The target is an ArsR family transcriptional regulator from Insolitispirillum peregrinum.

Target sequence: MNVESFHSKAREAAALLQSLANEHRLMILCHLLHRPQSVSELEATLGLRQAALSQNLARLRKDGLVSVRRDGQHSIYAVQGQAVKAMISTLAHLFCPVDPIDPGDSSHDH

Starting minibinder: SSPEEREEVGEILAAAILIMAAQMKGRGVSAEEIRRFARKALRITRPHGVTPELEEEVLEAVELILQ

Predicted complex (target, then binder):
């Protein structure tokens, strides 16, 4: 790996980790990884105040980590990007049981 | 996604694993626990473009971090 490529990948990884370094954003992404959801569904599940939820979703959208589509009068959020999906899946297996462990994966199970 | 895009995603994930391992070392996490973390993270990211060659590079870098 050359120096320019390494610097670029490390910068991208650091930016991703900075976006994830907030408990509210991490929990939002964990839940959206299970399925796309509206603001109302996230509010009900996470118990966050609407203003805090909206601010964190706006940050995630600005950072390119979620997409939004309209479904009638509701906005449906989904996780966007393969790097963030893989990273959240990794963190979930380490710290949060958002995606249940498959029975056949025994090598380094917790 | 293209093979090139998938490879780039794998490289980003590998770099993120190394950043996390270094932070764990700096916080006093044991070498055994850091190795266990790295191996599990590499297994989880394998479908996302972390090749066997990249995995080997990451594990070698983890050992350098632990020195």
């Amino acid at each position: 790996m050359n120096v320019e490529s390494f610097h670029s990948k490390a910068r991208e990884a650091a930016a991703l980790l900075q976006s994830l370094a907030n408990e509210h954003r991490l929990m939002i992404l964990c839940h959206l990884l299970h399925r796309p959801q509206s603001v109302s569904e996230l509010e009900a599940t996470l118990g966050l105040r609407q203003a805090a939820l909206s601010q964190n979703l706006a940050r995630l959208r600005k950072d390119g980590l979620v997409s939004v589509r309209r479904d009638g009068q509701h906005s449906i959020y989904a996780v966007q990007g393969q790097a963030v999906k893989a990273m959240i899946s990794t963190l979930a297996h380490l710290f949060c049981p958002v995606d249940p462990i498959d029975p056949g994966d025994s090598s380094h199970d917790h | 996604s293209s093979p090139e895009e998938r490879e780039e995603v794998g490289e980003i994930l590998a770099a993120a694993i190394l950043i996390m391992a270094a932070q764990m070392k700096g916080r006093g996490v044991s070498a055994e626990e850091i190795r266990r973390f790295a191996r599990k993270a590499l297994r989880i990211t394998r479908p996302h473009g972390v090749t066997p060659e990249l995995e080997e590079e990451v594990l070698e870098a983890v050992e350098l971090i632990l020195q």

Every structure and every effect on binding described here was computed, and none was measured.

The first round changed the starting design, the initial reference, by A to V at position 16, K to L at 40 and H to D at 48. Predicted binding was far worse. Binder A16 had packed on target L17, K40 had lain against target L94 and hydrogen bonded to the H93 backbone, and H48 had rested on target A86. The variant had no reliable pose, leaving the cause unresolved.

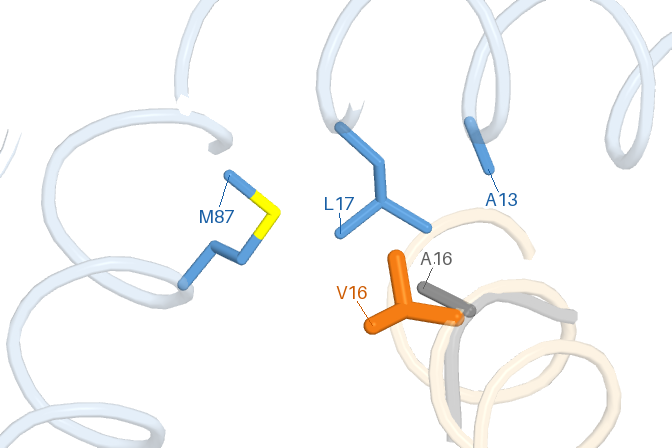
A to V at position 16, with the old side chain gray, the new one orange and target A13, L17 and M87 blue. Throughout, dashed lines are the polar contacts of just the one model drawn; some don't hold up in repeat predictions, and the text doesn't count them.

Round two substituted P to K at position 47, in the binder's second helix. It outperformed the reference in the prediction and replaced it. The proline had made no steady target contact, and the lysine only grazed target H93. Since proline lacks a backbone amide hydrogen, its removal may have steadied the helix.

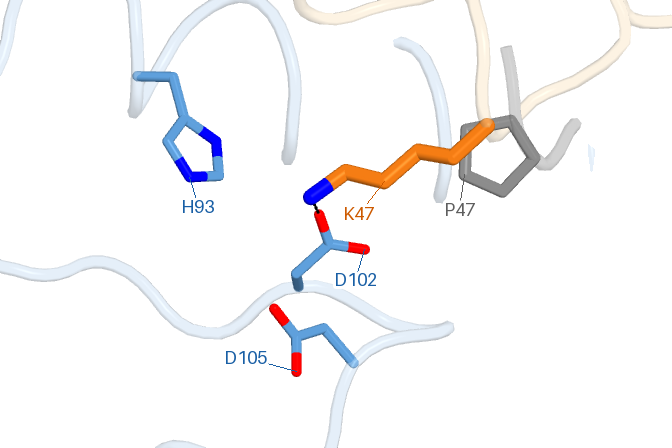
P to K at position 47, with target H93, D102 and D105.

Round three combined E to M at position 8 with F to W at 37. The pair was expected to fall far behind the reference. Binder E8 had formed a salt bridge with target K9, close to the like charge of target E12, while F37 had packed on target L94. Methionine cannot form that bridge and tryptophan needs more room, but no dependable pose emerged to test either explanation.

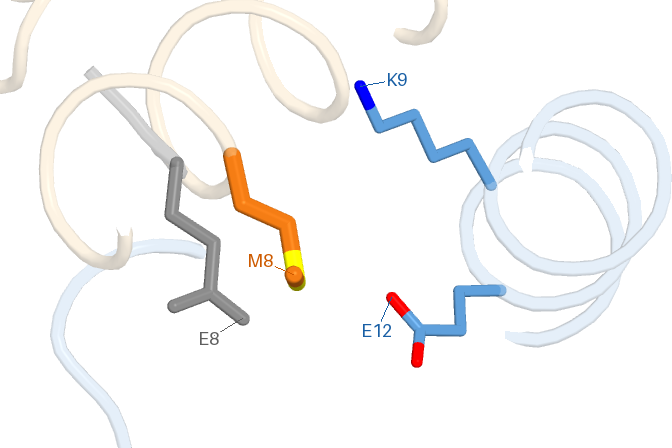
E to M at position 8, with target K9 and E12.

Round four brought I to S at position 12, L to I at 18 and L to G at 54. The model suggested greatly weakened binding. Binder I12 had packed on target E12, A13 and A83, L18 had met target F6, and L54 had brushed target M1. The variant could not be placed with confidence. Serine and glycine both remove nonpolar surface and favor helices less, which may have contributed.

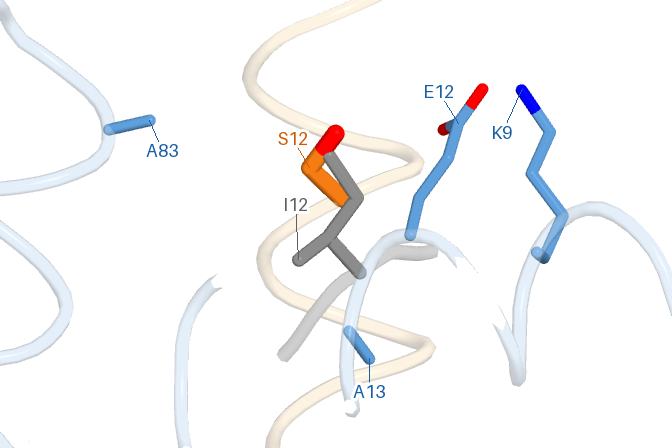
I to S at position 12, with target K9, E12, A13 and A83.

Round five paired E to L at position 5 with M to A at 20. The computed verdict was much reduced binding. In the binder's first helix, E5 had lain against target Q82 and M20 against target L17. Alanine has little of methionine's reach, though without a credible pose neither substitution could be singled out.

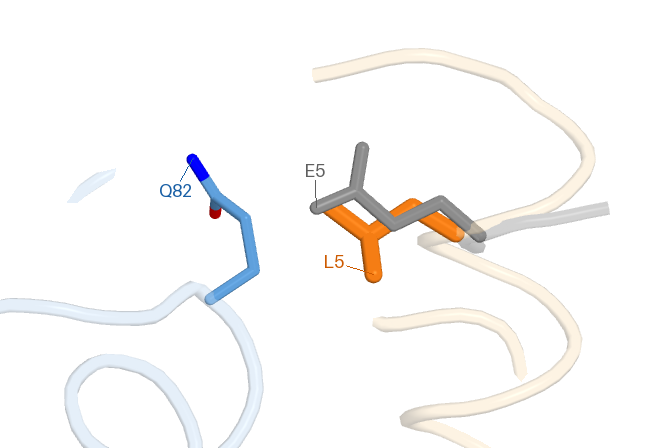
E to L at position 5, with the variant laid onto the earlier design's pose and target Q82 drawn.

Round six made E to R at position 8 and L to F at 18. This variant was predicted to bind better and became the reference. R8 packed on target K9 and formed a salt bridge with target E12, whose charge the old glutamate had shared, while binder E11 took over the bridge to K9. That charge pairing plausibly helped. F18 did not steadily keep the leucine's contact with target F6, and its share of the gain was unclear.

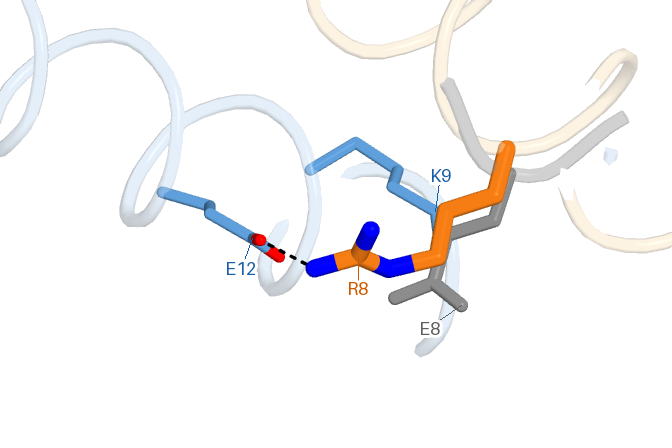
E to R at position 8, with target K9 and E12.

Round seven altered the second helix by R to K at position 43, T to F at 45 and H to Y at 48. In the calculation it greatly underperformed the reference. Neither residue at 43 made steady contact. Binder T45 had packed on target T90, whereas F45 met A86 and M87, and Y48 added target Q82 to the histidine's contact with A86. Binder K40 and A41 lost target L94, and I12 lost target A83, suggesting that the added bulk shifted the helices despite some new packing elsewhere.

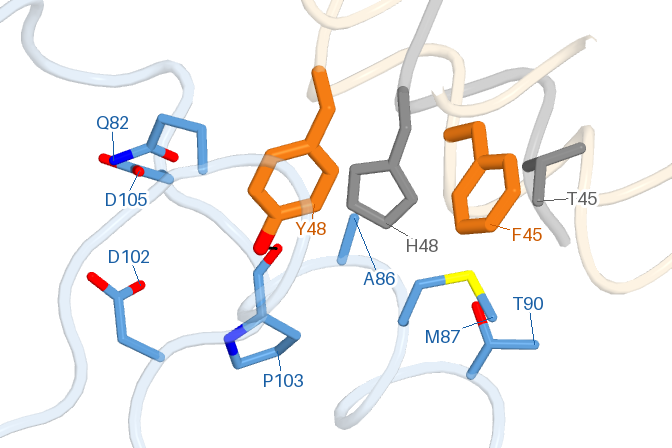
H to Y at position 48 and T to F at 45, with target Q82, A86, M87, T90, D102, P103 and D105.

Round eight tried F to L at position 18 and A to V at 38. The variant was expected to trail the reference. L18 regained target F6 and binder A16 picked up target M87, while position 38 had no steady contact before or after. The contacts did not explain the decline.

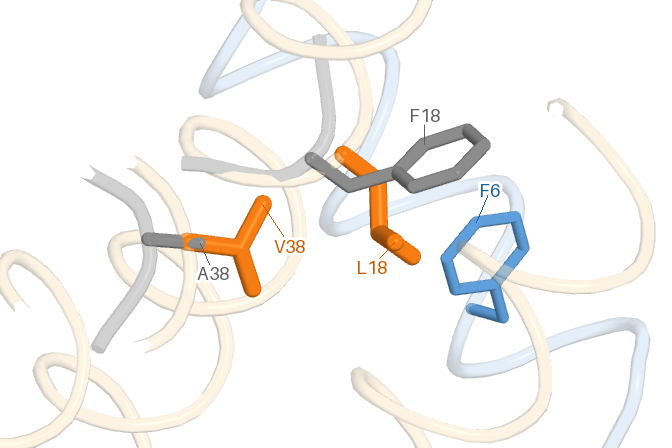
F to L at position 18 and A to V at 38, with target F6.

Round nine introduced A to V at position 15, I to V at 19 and F to L at 37. The prediction pointed to much weaker binding. Binder A15 had skimmed target K9, A10 and A13, I19 had packed on target A13, A14 and L17, and F37 had covered target L94. No trustworthy pose remained, so crowding at 15 and lost packing at 19 or 37 were only possibilities.

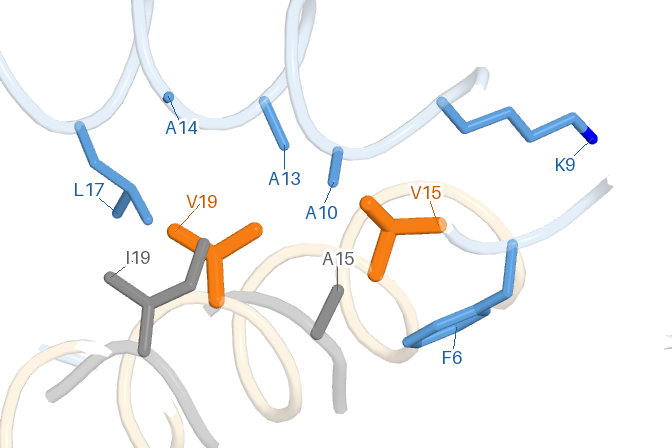
I to V at position 19 and A to V at 15, with target F6, K9, A10, A13, A14 and L17.

Round ten made R to E at position 8, H to Y at 48 and A to E at 61. The modelled result was improved binding, and all three were carried forward. E8 gave up the arginine's bridge to target E12 and reclaimed target K9 from binder E11, which gained packing on target S5. Y48 reached target S89 as well as A86. In the third helix, E61 packed on target F6 where alanine had made no steady contact, and binder A14 and A15 joined it there. Fuller enclosure of that ring may have helped, although no substitution was tested alone.

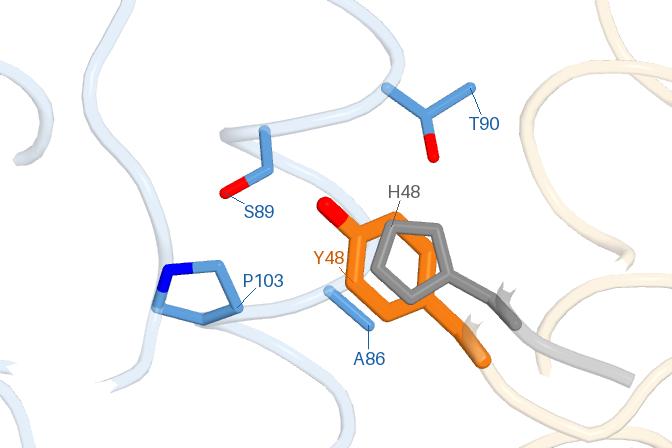
H to Y at position 48, with target A86, S89, T90 and P103.

Round eleven substituted F to V at position 37. Predicted binding was worse. The phenylalanine had packed on target L94, which the valine scarcely reached, so the shorter side chain probably left this nonpolar patch poorly covered.

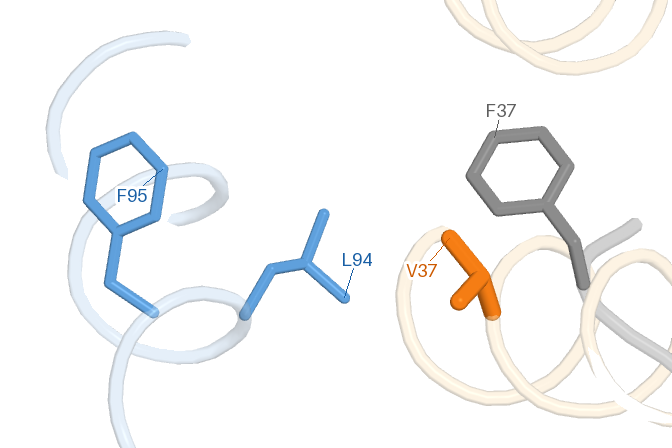
F to V at position 37, with target L94 and F95.

Round twelve combined I to L at position 12 with T to F at 45. By computation, it stood far below the reference. L12 kept target E12, A13 and A83 but lost K9, and F45 again traded target T90 for A86 and M87. Despite gains elsewhere, binder E8 lost its packing on target K9, and E11 lost target S5. Both variants carrying F45 had fared badly, hinting that the site lacked room for a ring, though neither isolated it.

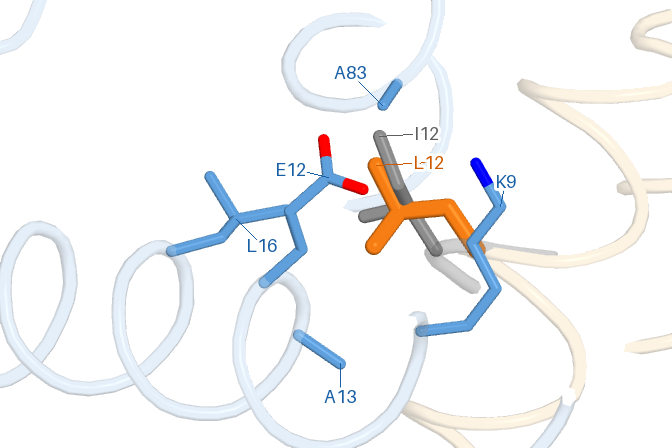
I to L at position 12, with target K9, E12, A13, L16 and A83.

Round thirteen changed K to R at position 47. It was expected to come out about level with the reference, which was retained. The lysine had no steady contact in this pose, the arginine only brushed target P100, and binder E57 lost its packing on target F6. Either helix-friendly residue apparently suited this peripheral site.

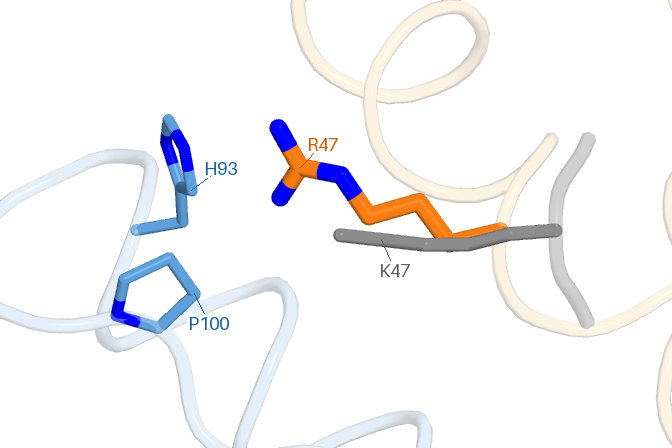
K to R at position 47, with target H93 and P100.

Round fourteen made F to L at position 18 and E to I at 61. The model indicated greatly weakened binding. Both original residues had packed on target F6, and neither replacement held a steady contact. Binder A14 and A15 also lost F6, and E11 lost target S5. New contacts with target Q82 and M87 apparently could not compensate for the opening of this cluster.

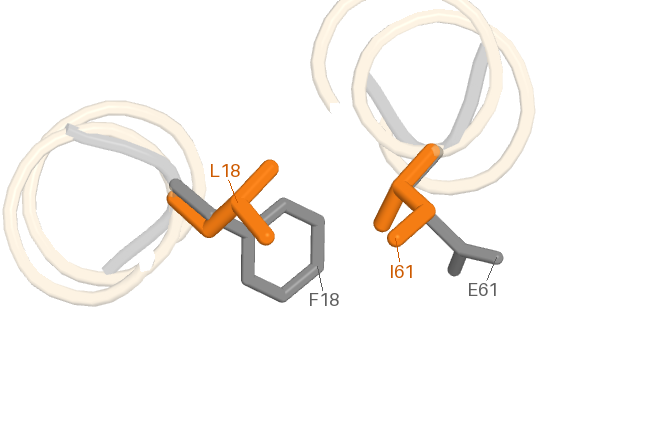
E to I at position 61 and F to L at 18, with the old binder laid onto the new pose and no target residue close enough to be drawn.

Round fifteen tried F to Y at position 18. The computed verdict was essentially unchanged binding, and the reference stayed. Tyrosine packed on target F6 as phenylalanine had, although binder A14 and E57 lost their contacts with it. The site seemed to tolerate a hydroxyl on the aromatic ring.

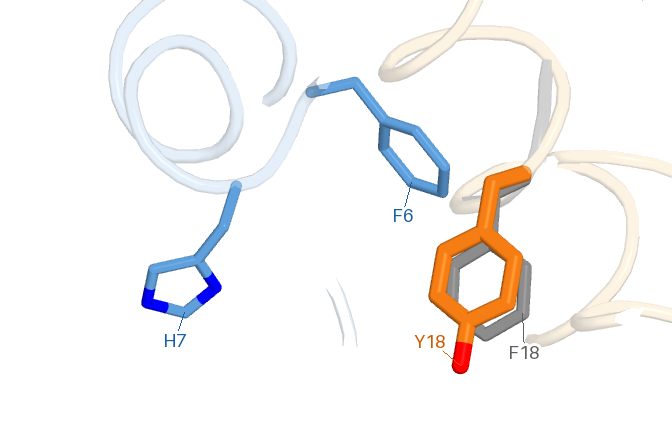
F to Y at position 18, with target F6 and H7.

Round sixteen substituted F to I at position 37. This variant was predicted to bind worse. Isoleucine still packed on target L94, and binder M20 gained target M87 and L91, so lost contacts offered no explanation. Taken with the valine result, this suggested that a broad ring fitted the site better than a smaller, branched side chain.

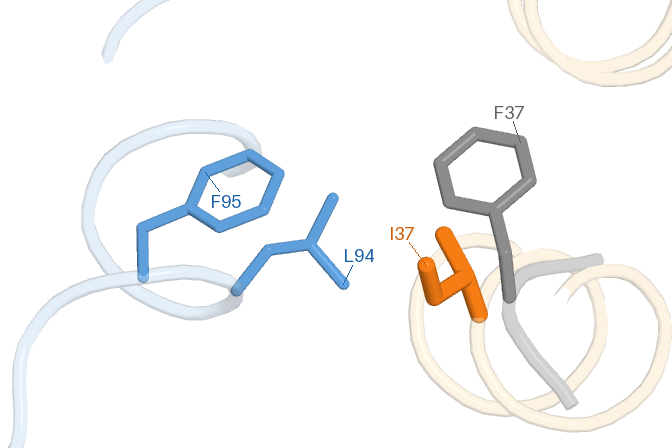
F to I at position 37, with target L94 and F95.

Round seventeen changed V to M at position 58, in the third helix. It roughly matched the reference in the prediction and was not adopted. Valine had packed on target F6, which methionine only grazed. Binder A14 and L54 also lost F6, and E11 lost target S5, suggesting that these peripheral contacts could loosen at little cost.

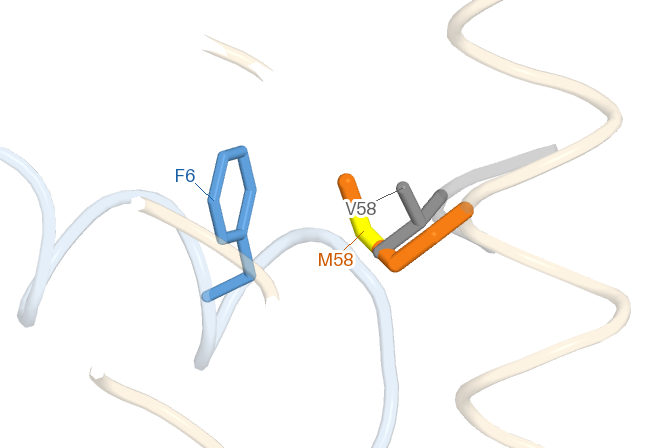
V to M at position 58, with target F6.

Round eighteen brought K to Q at position 40, A to N at 41 and E to G at 61. The set was expected to land far behind the reference. Binder K40 and A41 had packed on target L94, and E61 on target F6. No reliable pose was found. A polar amide may have sat badly against leucine, and glycine left no side chain to meet F6.

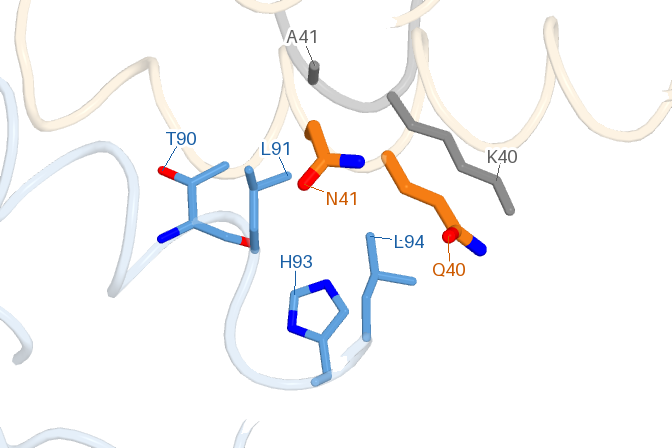
A to N at position 41 and K to Q at 40, with target T90, L91, H93 and L94.

Round nineteen paired K to L at position 40 with A to R at 41. The calculation suggested much weaker binding, again without a dependable pose. Both original residues had lain against target L94. A long, charged arginine may not have fitted where alanine did, but every variant altered at 41 was also altered at 40, so their effects could not be separated.

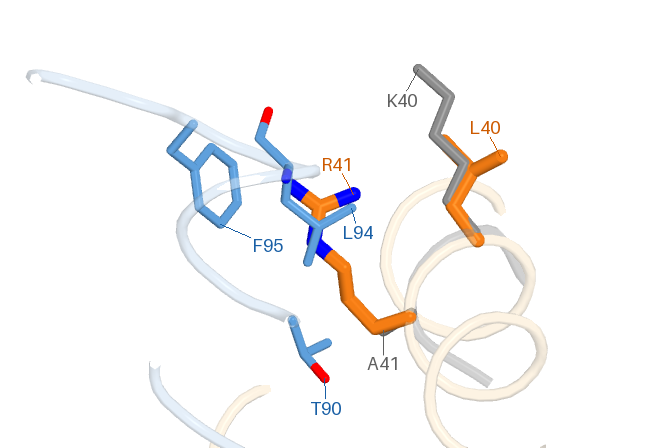
A to R at position 41 and K to L at 40, with the variant laid onto the earlier design's pose and target T90, L94 and F95 drawn.

The best design was that of round ten, with a confidently modelled interface and far better predicted binding than the start. It carried L to F at position 18, P to K at 47, H to Y at 48 and A to E at 61, with position 8 back at glutamate.

Final sequence: SSPEEREEVGEILAAAIFIMAAQMKGRGVSAEEIRRFARKALRITRKYGVTPELEEEVLEEVELILQ

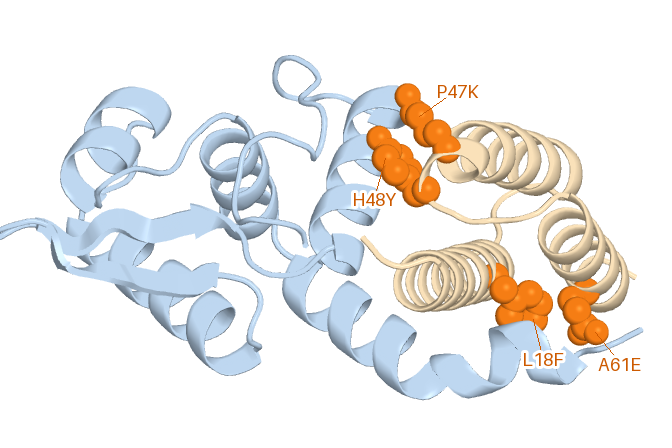
The final complex, with the target pale blue, the binder pale orange and the side chains that differ from the start as orange spheres.

For this target, the predictions favor largely nonpolar packing on two helical surfaces. On one, binder I12, A16, I19 and M20 cover the stretch around target A13 and L17, while E8 pairs with target K9. Target F6 is best surrounded, with phenylalanine or tyrosine at binder position 18, alanines at 14 and 15, and L54, E57, V58 and E61 from the third helix, where E57 also hydrogen bonds to target S5.

On the other surface, binder V9 and L13 cover target Q82, A83, A86 and M87, I44 and T45 meet target T90, and Y48 rests on target A86 and S89. At target L94, the predictions favor binder F37, supported by K40 and a small A41. Position 47 does better with lysine or arginine than with proline.

The clearest substitutions to avoid are valine and isoleucine at binder position 37. On weaker evidence, drawn from combined changes, the predictions also disfavor bulk at 41 or 45, replacing K40, trimming I12, I19 or M20, and stripping side chains from around target F6.